Designing a nanobody against 6-carboxytetrahydropterin synthase

How does one binder satisfy an exposed strand edge, a patch of nonpolar side chains and charges of both signs at once? That is the problem posed by this site on 6-carboxytetrahydropterin synthase from Phytoactinopolyspora mesophila. Covering nonpolar surface is generally favorable, but each polar group buried along with it gives up water and needs a new partner.

The target sequence is: MSIHIDHDHMISRASTHHARRVHGHDWEVSWLPEQQLTRNKAITAMTLAEIVATKTADGGLHCDDPDWSLIDTLASELGLTGPAAVASLGA

The starting binder, a nanobody of 121 residues, is: QVQLVESGGGLVQAGGSLRLSCAASGFTSSDYDMYWYRQAPGKEREWVAAIEWDDGSARYADSVKGRFTISRDNAKNTVYLQMNSLKPEDTAVYYCNVIAEDRSGYINLYWGQGTQVTVSA

Predicted structure:
Amino acid sequence: MSIHIDHDHMISRASTHHARRVHGHDWEVSWLPEQQLTRNKAITAMTLAEIVATKTADGGLHCDDPDWSLIDTLASELGLTGPAAVASLGA
Amino acid sequence: QVQLVESGGGLVQAGGSLRLSCAASGFTSSDYDMYWYRQAPGKEREWVAAIEWDDGSARYADSVKGRFTISRDNAKNTVYLQMNSLKPEDTAVYYCNVIAEDRSGYINLYWGQGTQVTVSA
């Protein structure tokens, strides 16, 4: 994966989404506006963004894609279904 | 070097039990979530269970709820999967997985080599 994390931000070459550290140990992620996340949740959100961007570059995320299990699992940590997360990443 | 090493797989009769372990080493911290997946021959990889580092919350696939229990020993950087009431349908290679930062500041998905579980009728 191409997500790089330092003290203050997370960036990806595969996705246009990013994360920024805000107050104390809280993070904000560009595709989840107005939510403060723990570092692990921000990492989860950025990992989802990169997975979806990579699938889009490879011809799209089809309903029978074997990675839906991973997408659903990571989305649930953010309080989302997999399809809702994918829709938010595309918005 | 970052490593995930699964163990505890084997051959067991239907109705039996196994306990899988996944030992993590070489990570710069232990504050990552951990996951179990499985893959049977000729089938797609399937999520089985997850445990969150923050509060230890556990989640399970519907096919294993009530039979499998995920737990974690943070002092040992080890996650466990207690598998009870095993069925032939549980036959698969079981993989542990983490999402974690490497020493250069890159996020990676790490997978173990897998441990075979075979449940005979």

None of these binders has been made or tested, and all structures and binding effects are computed. Residues are numbered sequentially along each chain, without an antibody numbering scheme.

At the start, the binder's CDR3 loop lies along the target's N-terminal strand, making backbone hydrogen bonds to target Ile3 and Ile5. CDR1, CDR2 and part of the framework face helices that carry target Arg39, Lys41 and Glu77. Every mutation is in the binder, and each variant is built from and compared with the best design so far, the incumbent.

A first look at Y32T with G105P suggests that the pair hurts predicted binding. Binder Tyr32 only grazes target Asn40, and threonine finds no lasting contact. In CDR3, Pro105 keeps the backbone bond to target Ile5 and rests against target His4, but binder Asp31 and Ser104 lose their backbone hydrogen bonds. Those losses may outweigh the new packing.

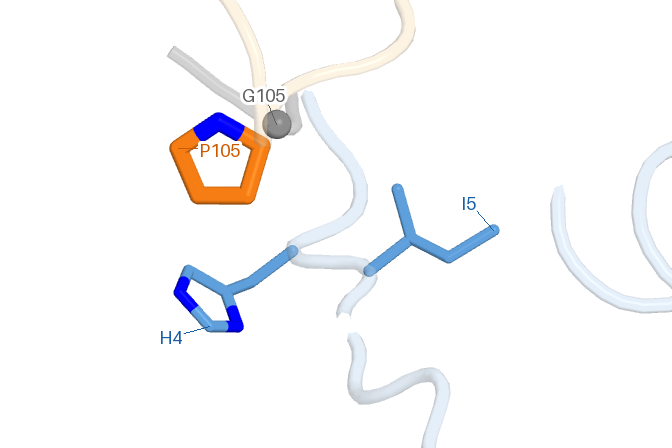
G105P beside target His4 and Ile5, with the old residue in gray, the new in orange and the target's residues in blue. Here and below, any dashes link polar atoms that lie close in one sampled model; only those that persist from model to model count as bonds in the text.

For this binder, D54A with I99L is predicted to hinder binding severely. Binder Asp54 in CDR2 merely brushes target Thr38 and Asn40, while Ile99 in CDR3 sits against target Thr47 and Leu74. The variant has no reliable bound structure, so contacts cannot explain the loss or assign it to either mutation.

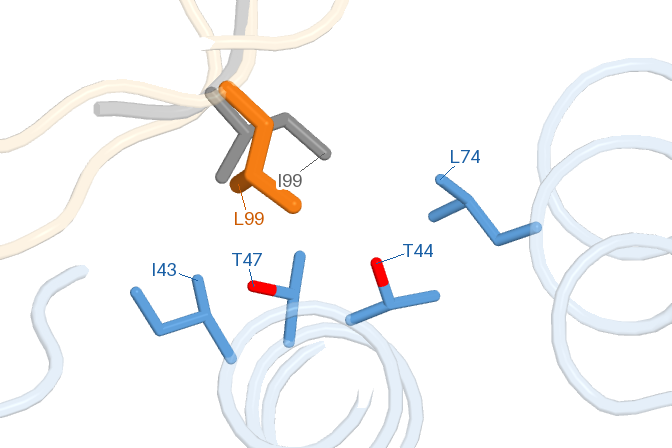
I99L near target Ile43, Thr44, Thr47 and Leu74.

The computed outcome of I99L with S104A is a large loss of binding. Binder Ser104 bonds to target His4 through the backbone, a contact alanine could in principle keep, yet again the binder cannot be placed with confidence. Suspicion falls on the shared leucine, which branches differently from isoleucine, although neither variant isolates it.

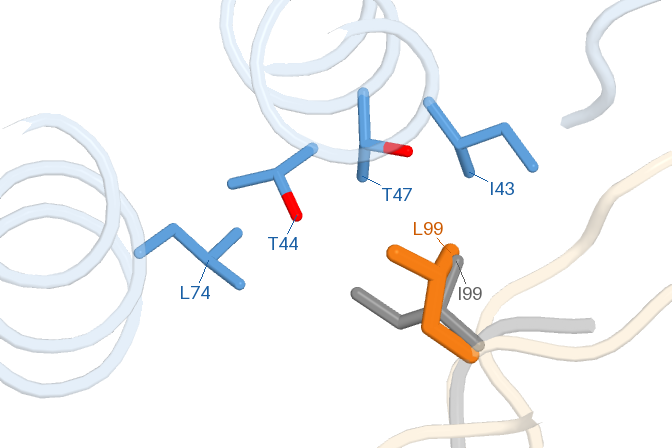
I99L with target Thr47, Leu74 and their neighbors.

Carrying E52W and R59L, the binder is expected to be far weaker than the incumbent. These CDR2 positions start with a salt bridge each, Glu52 to target Lys41 and Arg59 to target Glu77, and the arginine also hydrogen-bonds to target Ser76. No dependable pose emerges, plausibly because neither replacement can pair with a charge.

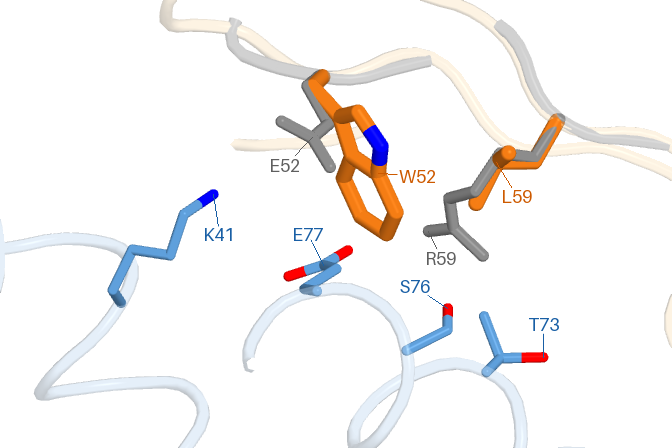
E52W and R59L, laid onto the earlier design's pose, with target Lys41, Thr73, Ser76 and Glu77.

Should the binder carry R59G and I107R, its predicted affinity falls steeply. Binder Ile107 nestles among target Met1, Ile3, Ile5 and Ile43. Arginine would bring a charge into that nonpolar cluster, while glycine at 59 removes a salt bridge. Either could do harm, but the modelled complex is too uncertain to inspect.

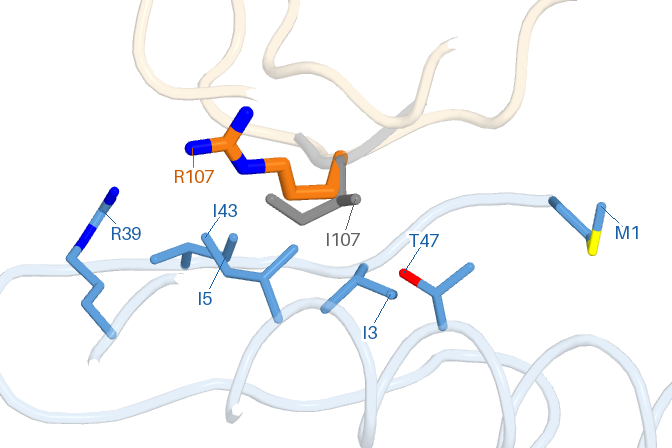
I107R among target Met1, Ile3, Ile5 and Ile43.

My read on Y35F with G105L is a large loss in predicted affinity. Binder Phe35 still lies against target Thr73 and Leu74, but lacks the hydroxyl that bonds to target Glu77. Leu105 keeps its backbone bond to the target strand, while binder Asp31 and Ser104 lose theirs. Covering a carboxylate while removing one of its partners is a likely cost, though the leucine may contribute.

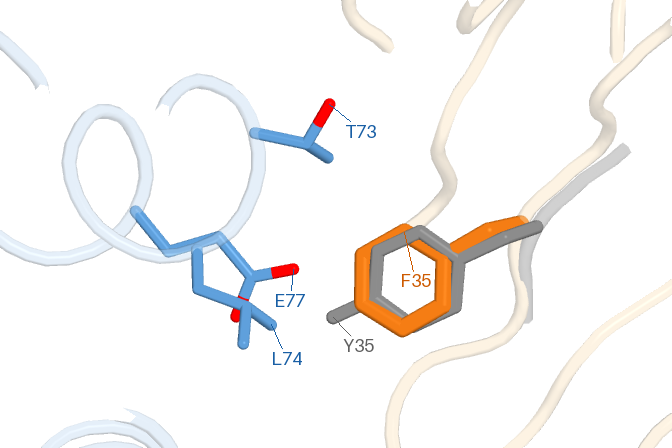
Y35F facing target Thr73, Leu74 and Glu77.

On a quick pass, E101N with Y106M seems to hurt modelled binding badly. In the incumbent's CDR3, Glu101 pairs with target Arg39 and touches target Ile5, and Tyr106 covers target Ser2 and His4. The variant gives up both a charge and a ring, which may be why it settles into no convincing position.

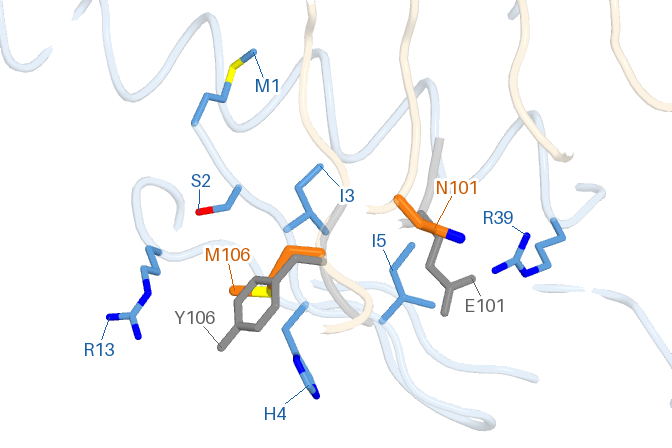
Y106M and E101N with target Ser2, His4, Ile5 and Arg39.

For this binder, G105L with Y106V hinders predicted binding. Binder Leu105 adds packing against target Ile5, but the short Val106 reaches only target Ser2 and lets go of His4. Binder Asp31 and Ser104 again lose their backbone bonds. The added packing apparently does not repay these losses.

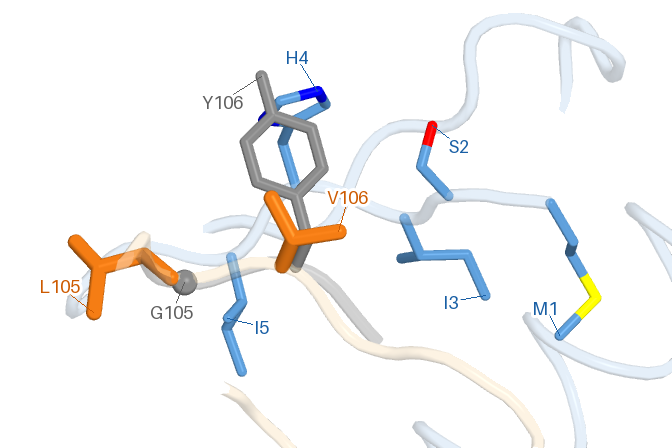
Y106V and G105L along target Met1 through Ile5.

The outcome of E101W with S104H is a sharp drop in computed binding. Tryptophan cannot reproduce the salt bridge from binder Glu101 to target Arg39, and histidine adds bulk where the loop meets target His4. There is no trustworthy structure, but two poor results without Glu101 suggest that its charge matters.

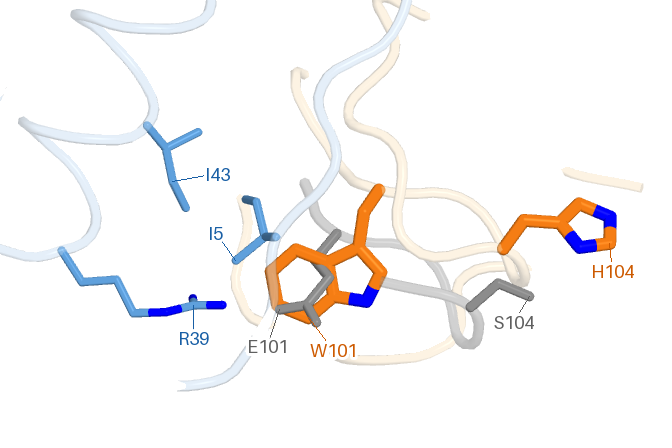
E101W and S104H near target Ile5, Arg39 and Ile43.

With Y35L and A50S, the nanobody is predicted to bind much more weakly than the incumbent. Binder Ala50 hardly reaches target Thr73, whereas Tyr35 supplies both packing and a hydrogen bond to target Glu77. Leucine cannot make that bond, so it is the likelier culprit, although the variant's placement is unresolved.

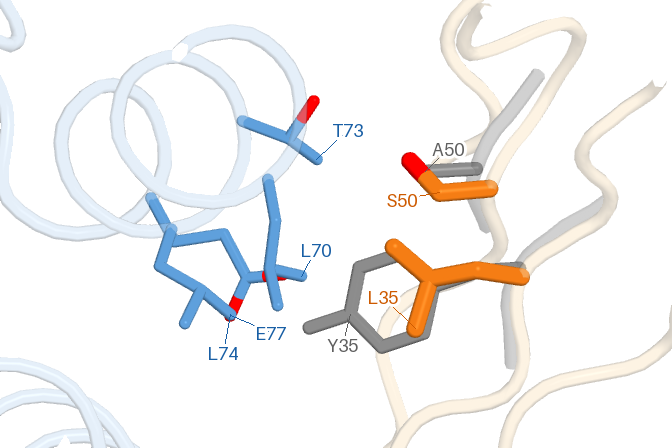
Y35L and A50S with target Leu70, Thr73, Leu74 and Glu77.

Should the binder carry G105H, its affinity is expected to rise. His105 preserves the backbone bond to target Ile5 and lays its ring against target His4 and Ile5, and binder Tyr106 gains contact with target Ile3. The backbone bond from binder Ser104 disappears here too, so it is evidently dispensable. This single mutation earns the credit, probably through fuller coverage of the strand, and the variant becomes the incumbent.

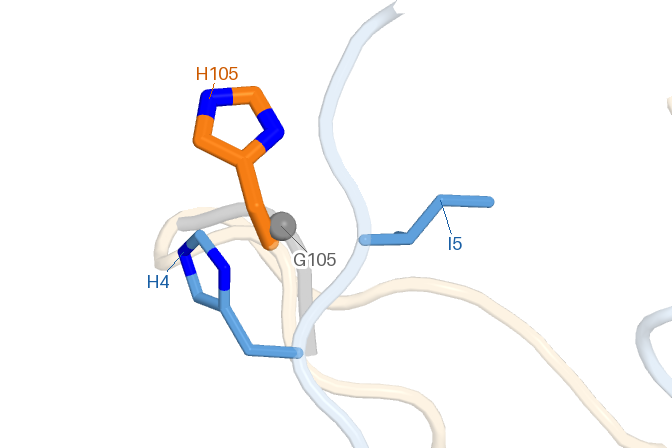
G105H beside target His4 and Ile5.

I read Y35R with W53Y as a gain in predicted affinity. Binder Arg35 trades tyrosine's packing and hydrogen bond for a salt bridge with target Glu77, while binder Arg59 loses its own bridge to that residue. Position 53 in CDR2 only skims target Asn40 before and after, so the new charge pair is the likelier cause. Both mutations are carried forward.

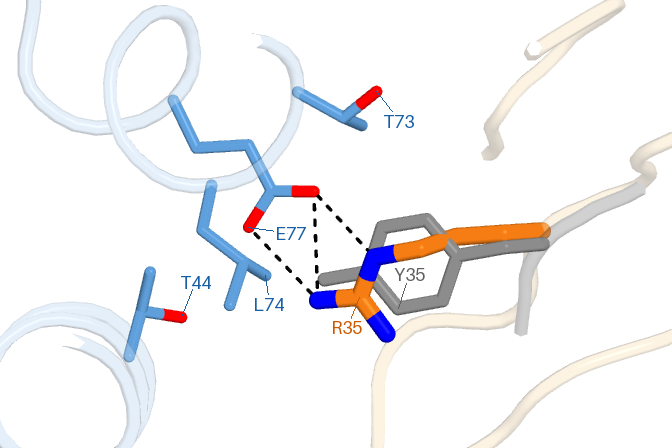
Y35R with target Thr44, Thr73, Leu74 and Glu77.

At first pass, D31Y with D33H seems to hurt computed binding. In CDR1, His33 replaces a negative charge close to target Glu77 with a hydrogen bond, which looks attractive. However, Tyr31 loses the backbone bond to target Asn40, and binder His105 slips off target His4. Relieving one repulsion need not improve the whole interface.

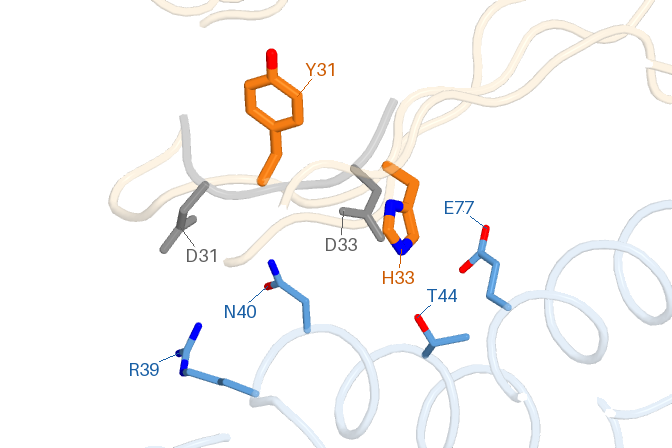
D33H and D31Y near target Arg39, Asn40, Thr44 and Glu77.

For this binder, Y106S with L109K is modelled to hinder binding greatly. Binder Ser106 scarcely reaches the target stretch from Ser2 to His4 that tyrosine covers. Binder Leu109 rests on target Leu70 in the incumbent, whereas lysine lies against target Thr47. New polar contacts, including a salt bridge from binder Asp31 to target Arg39, apparently cannot replace the lost packing.

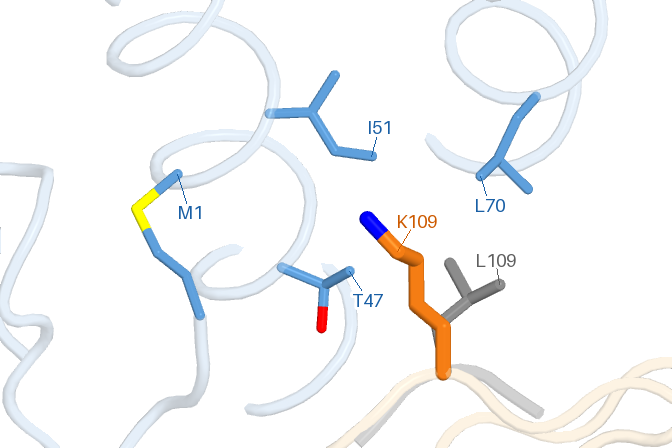
L109K with target Met1, Thr47, Ile51 and Leu70.

The predicted outcome of R59V with I107L is a loss of binding. Binder Leu107 keeps the backbone bond and most of the nonpolar cluster, but misses target Met1. Binder Arg59 is only lightly engaged in this incumbent, and valine makes no steady contact. Side-chain shape at 107 may matter, as may the missing positive charge near target Glu77.

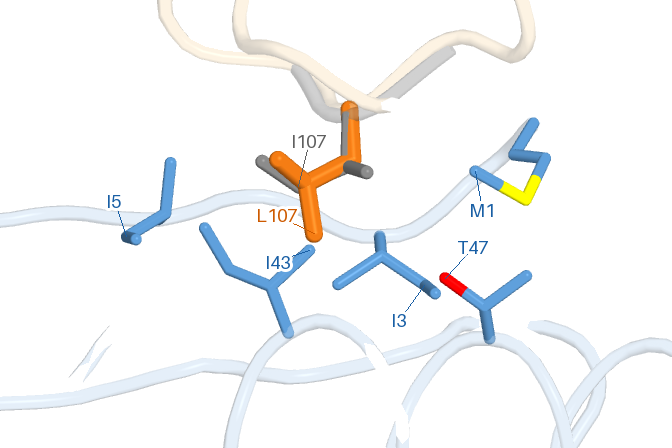
I107L among target Met1, Ile3, Ile5 and Ile43.

Carrying D54E and I99L, the binder is predicted to be stronger than the incumbent. Binder Glu54 has no steady contact, while Leu99 keeps target Thr47 and exchanges target Leu74 for Ile43. Both mutations are kept. Recall that I99L appears in two very poor variants of the starting design. Its effect may depend on its partner mutation or on a background that now includes Arg35 and His105, but the contacts do not settle this.

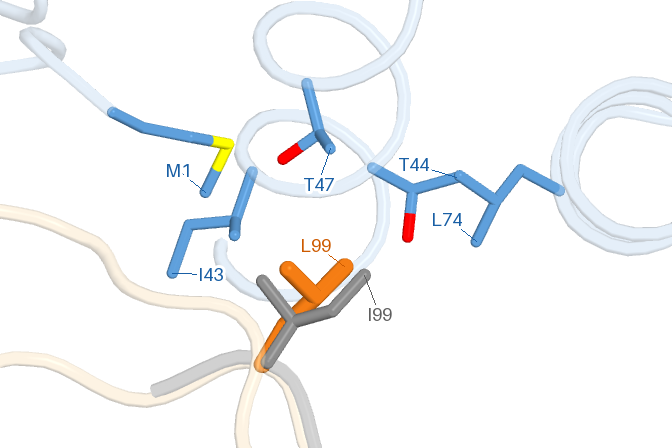
I99L near target Met1, Ile43, Thr47 and Leu74.

Should the binder carry M34V and R35Y, its modelled affinity falls a long way. Binder position 34 has no lasting target contact with either side chain. The restored Tyr35 touches and hydrogen-bonds to target Glu77, but the salt bridge is gone. That is the apparent cost, although valine could also disturb the nanobody's interior.

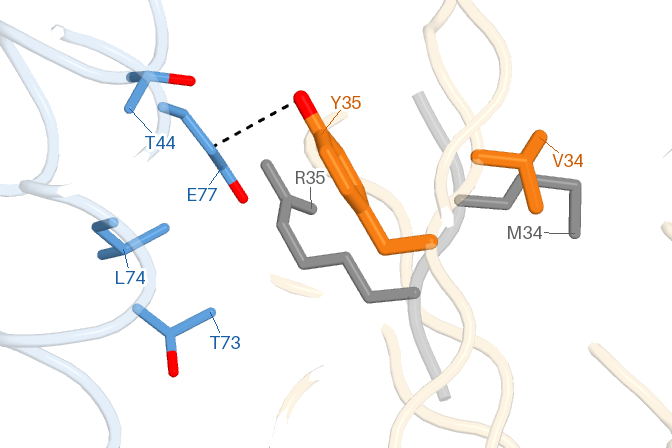
R35Y and M34V with target Thr44, Thr73, Leu74 and Glu77.

My read on R35Y with D55R is a heavy loss in predicted affinity. Binder position 55 makes no steady contact before or after, and Tyr35 again offers target Glu77 a neutral partner. The same result with two different companion mutations strengthens the inference that the charge at 35 is responsible.

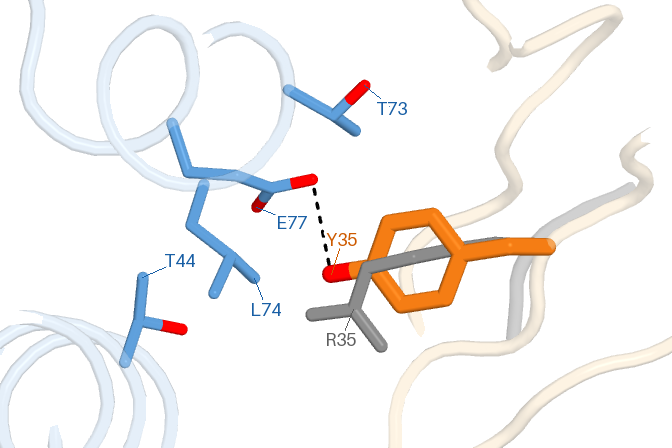
R35Y facing target Thr73, Leu74 and Glu77.

The best design overall carries Y35R, W53Y, D54E, I99L and G105H. It is predicted to bind far better than the start, with a confidently modelled interface.

Its sequence is: QVQLVESGGGLVQAGGSLRLSCAASGFTSSDYDMRWYRQAPGKEREWVAAIEYEDGSARYADSVKGRFTISRDNAKNTVYLQMNSLKPEDTAVYYCNVLAEDRSHYINLYWGQGTQVTVSA

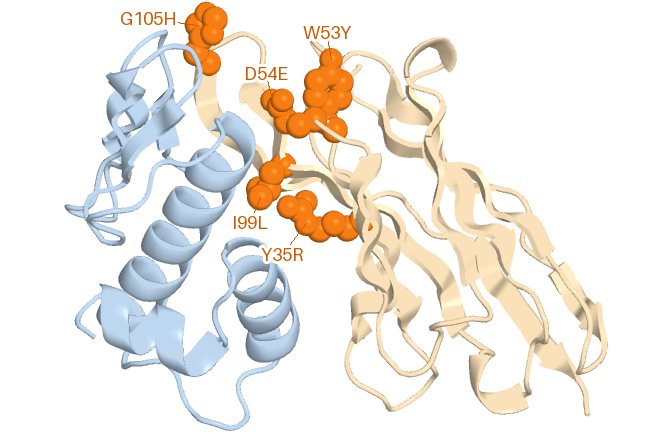
The final complex, with the target in pale blue, the binder in pale orange and the side chains that differ from the start as orange spheres.

What does this target want? Along its N-terminal strand, the predictions favor backbone pairing covered by well-fitted binder side chains: histidine at 105, an aromatic ring at 106 and isoleucine at 107 in the nonpolar cluster. Leucines at binder positions 99 and 109 extend the packing onto the helices, although Leu99 is favored only alongside the other retained mutations.

Across the helices, the predictions favor complementary charges, with binder Arg35 and Arg59 meeting target Glu77 in the final complex, Glu52 meeting target Lys41, and Glu101 meeting target Arg39. The evidence is firmest for binder His105 and Arg35, and the other preferences rest on paired mutations that are harder to separate. The predictions argue against removing these charges, placing a nonpolar residue at 35, giving up the ring at 106, or putting a positive charge at 107 or 109.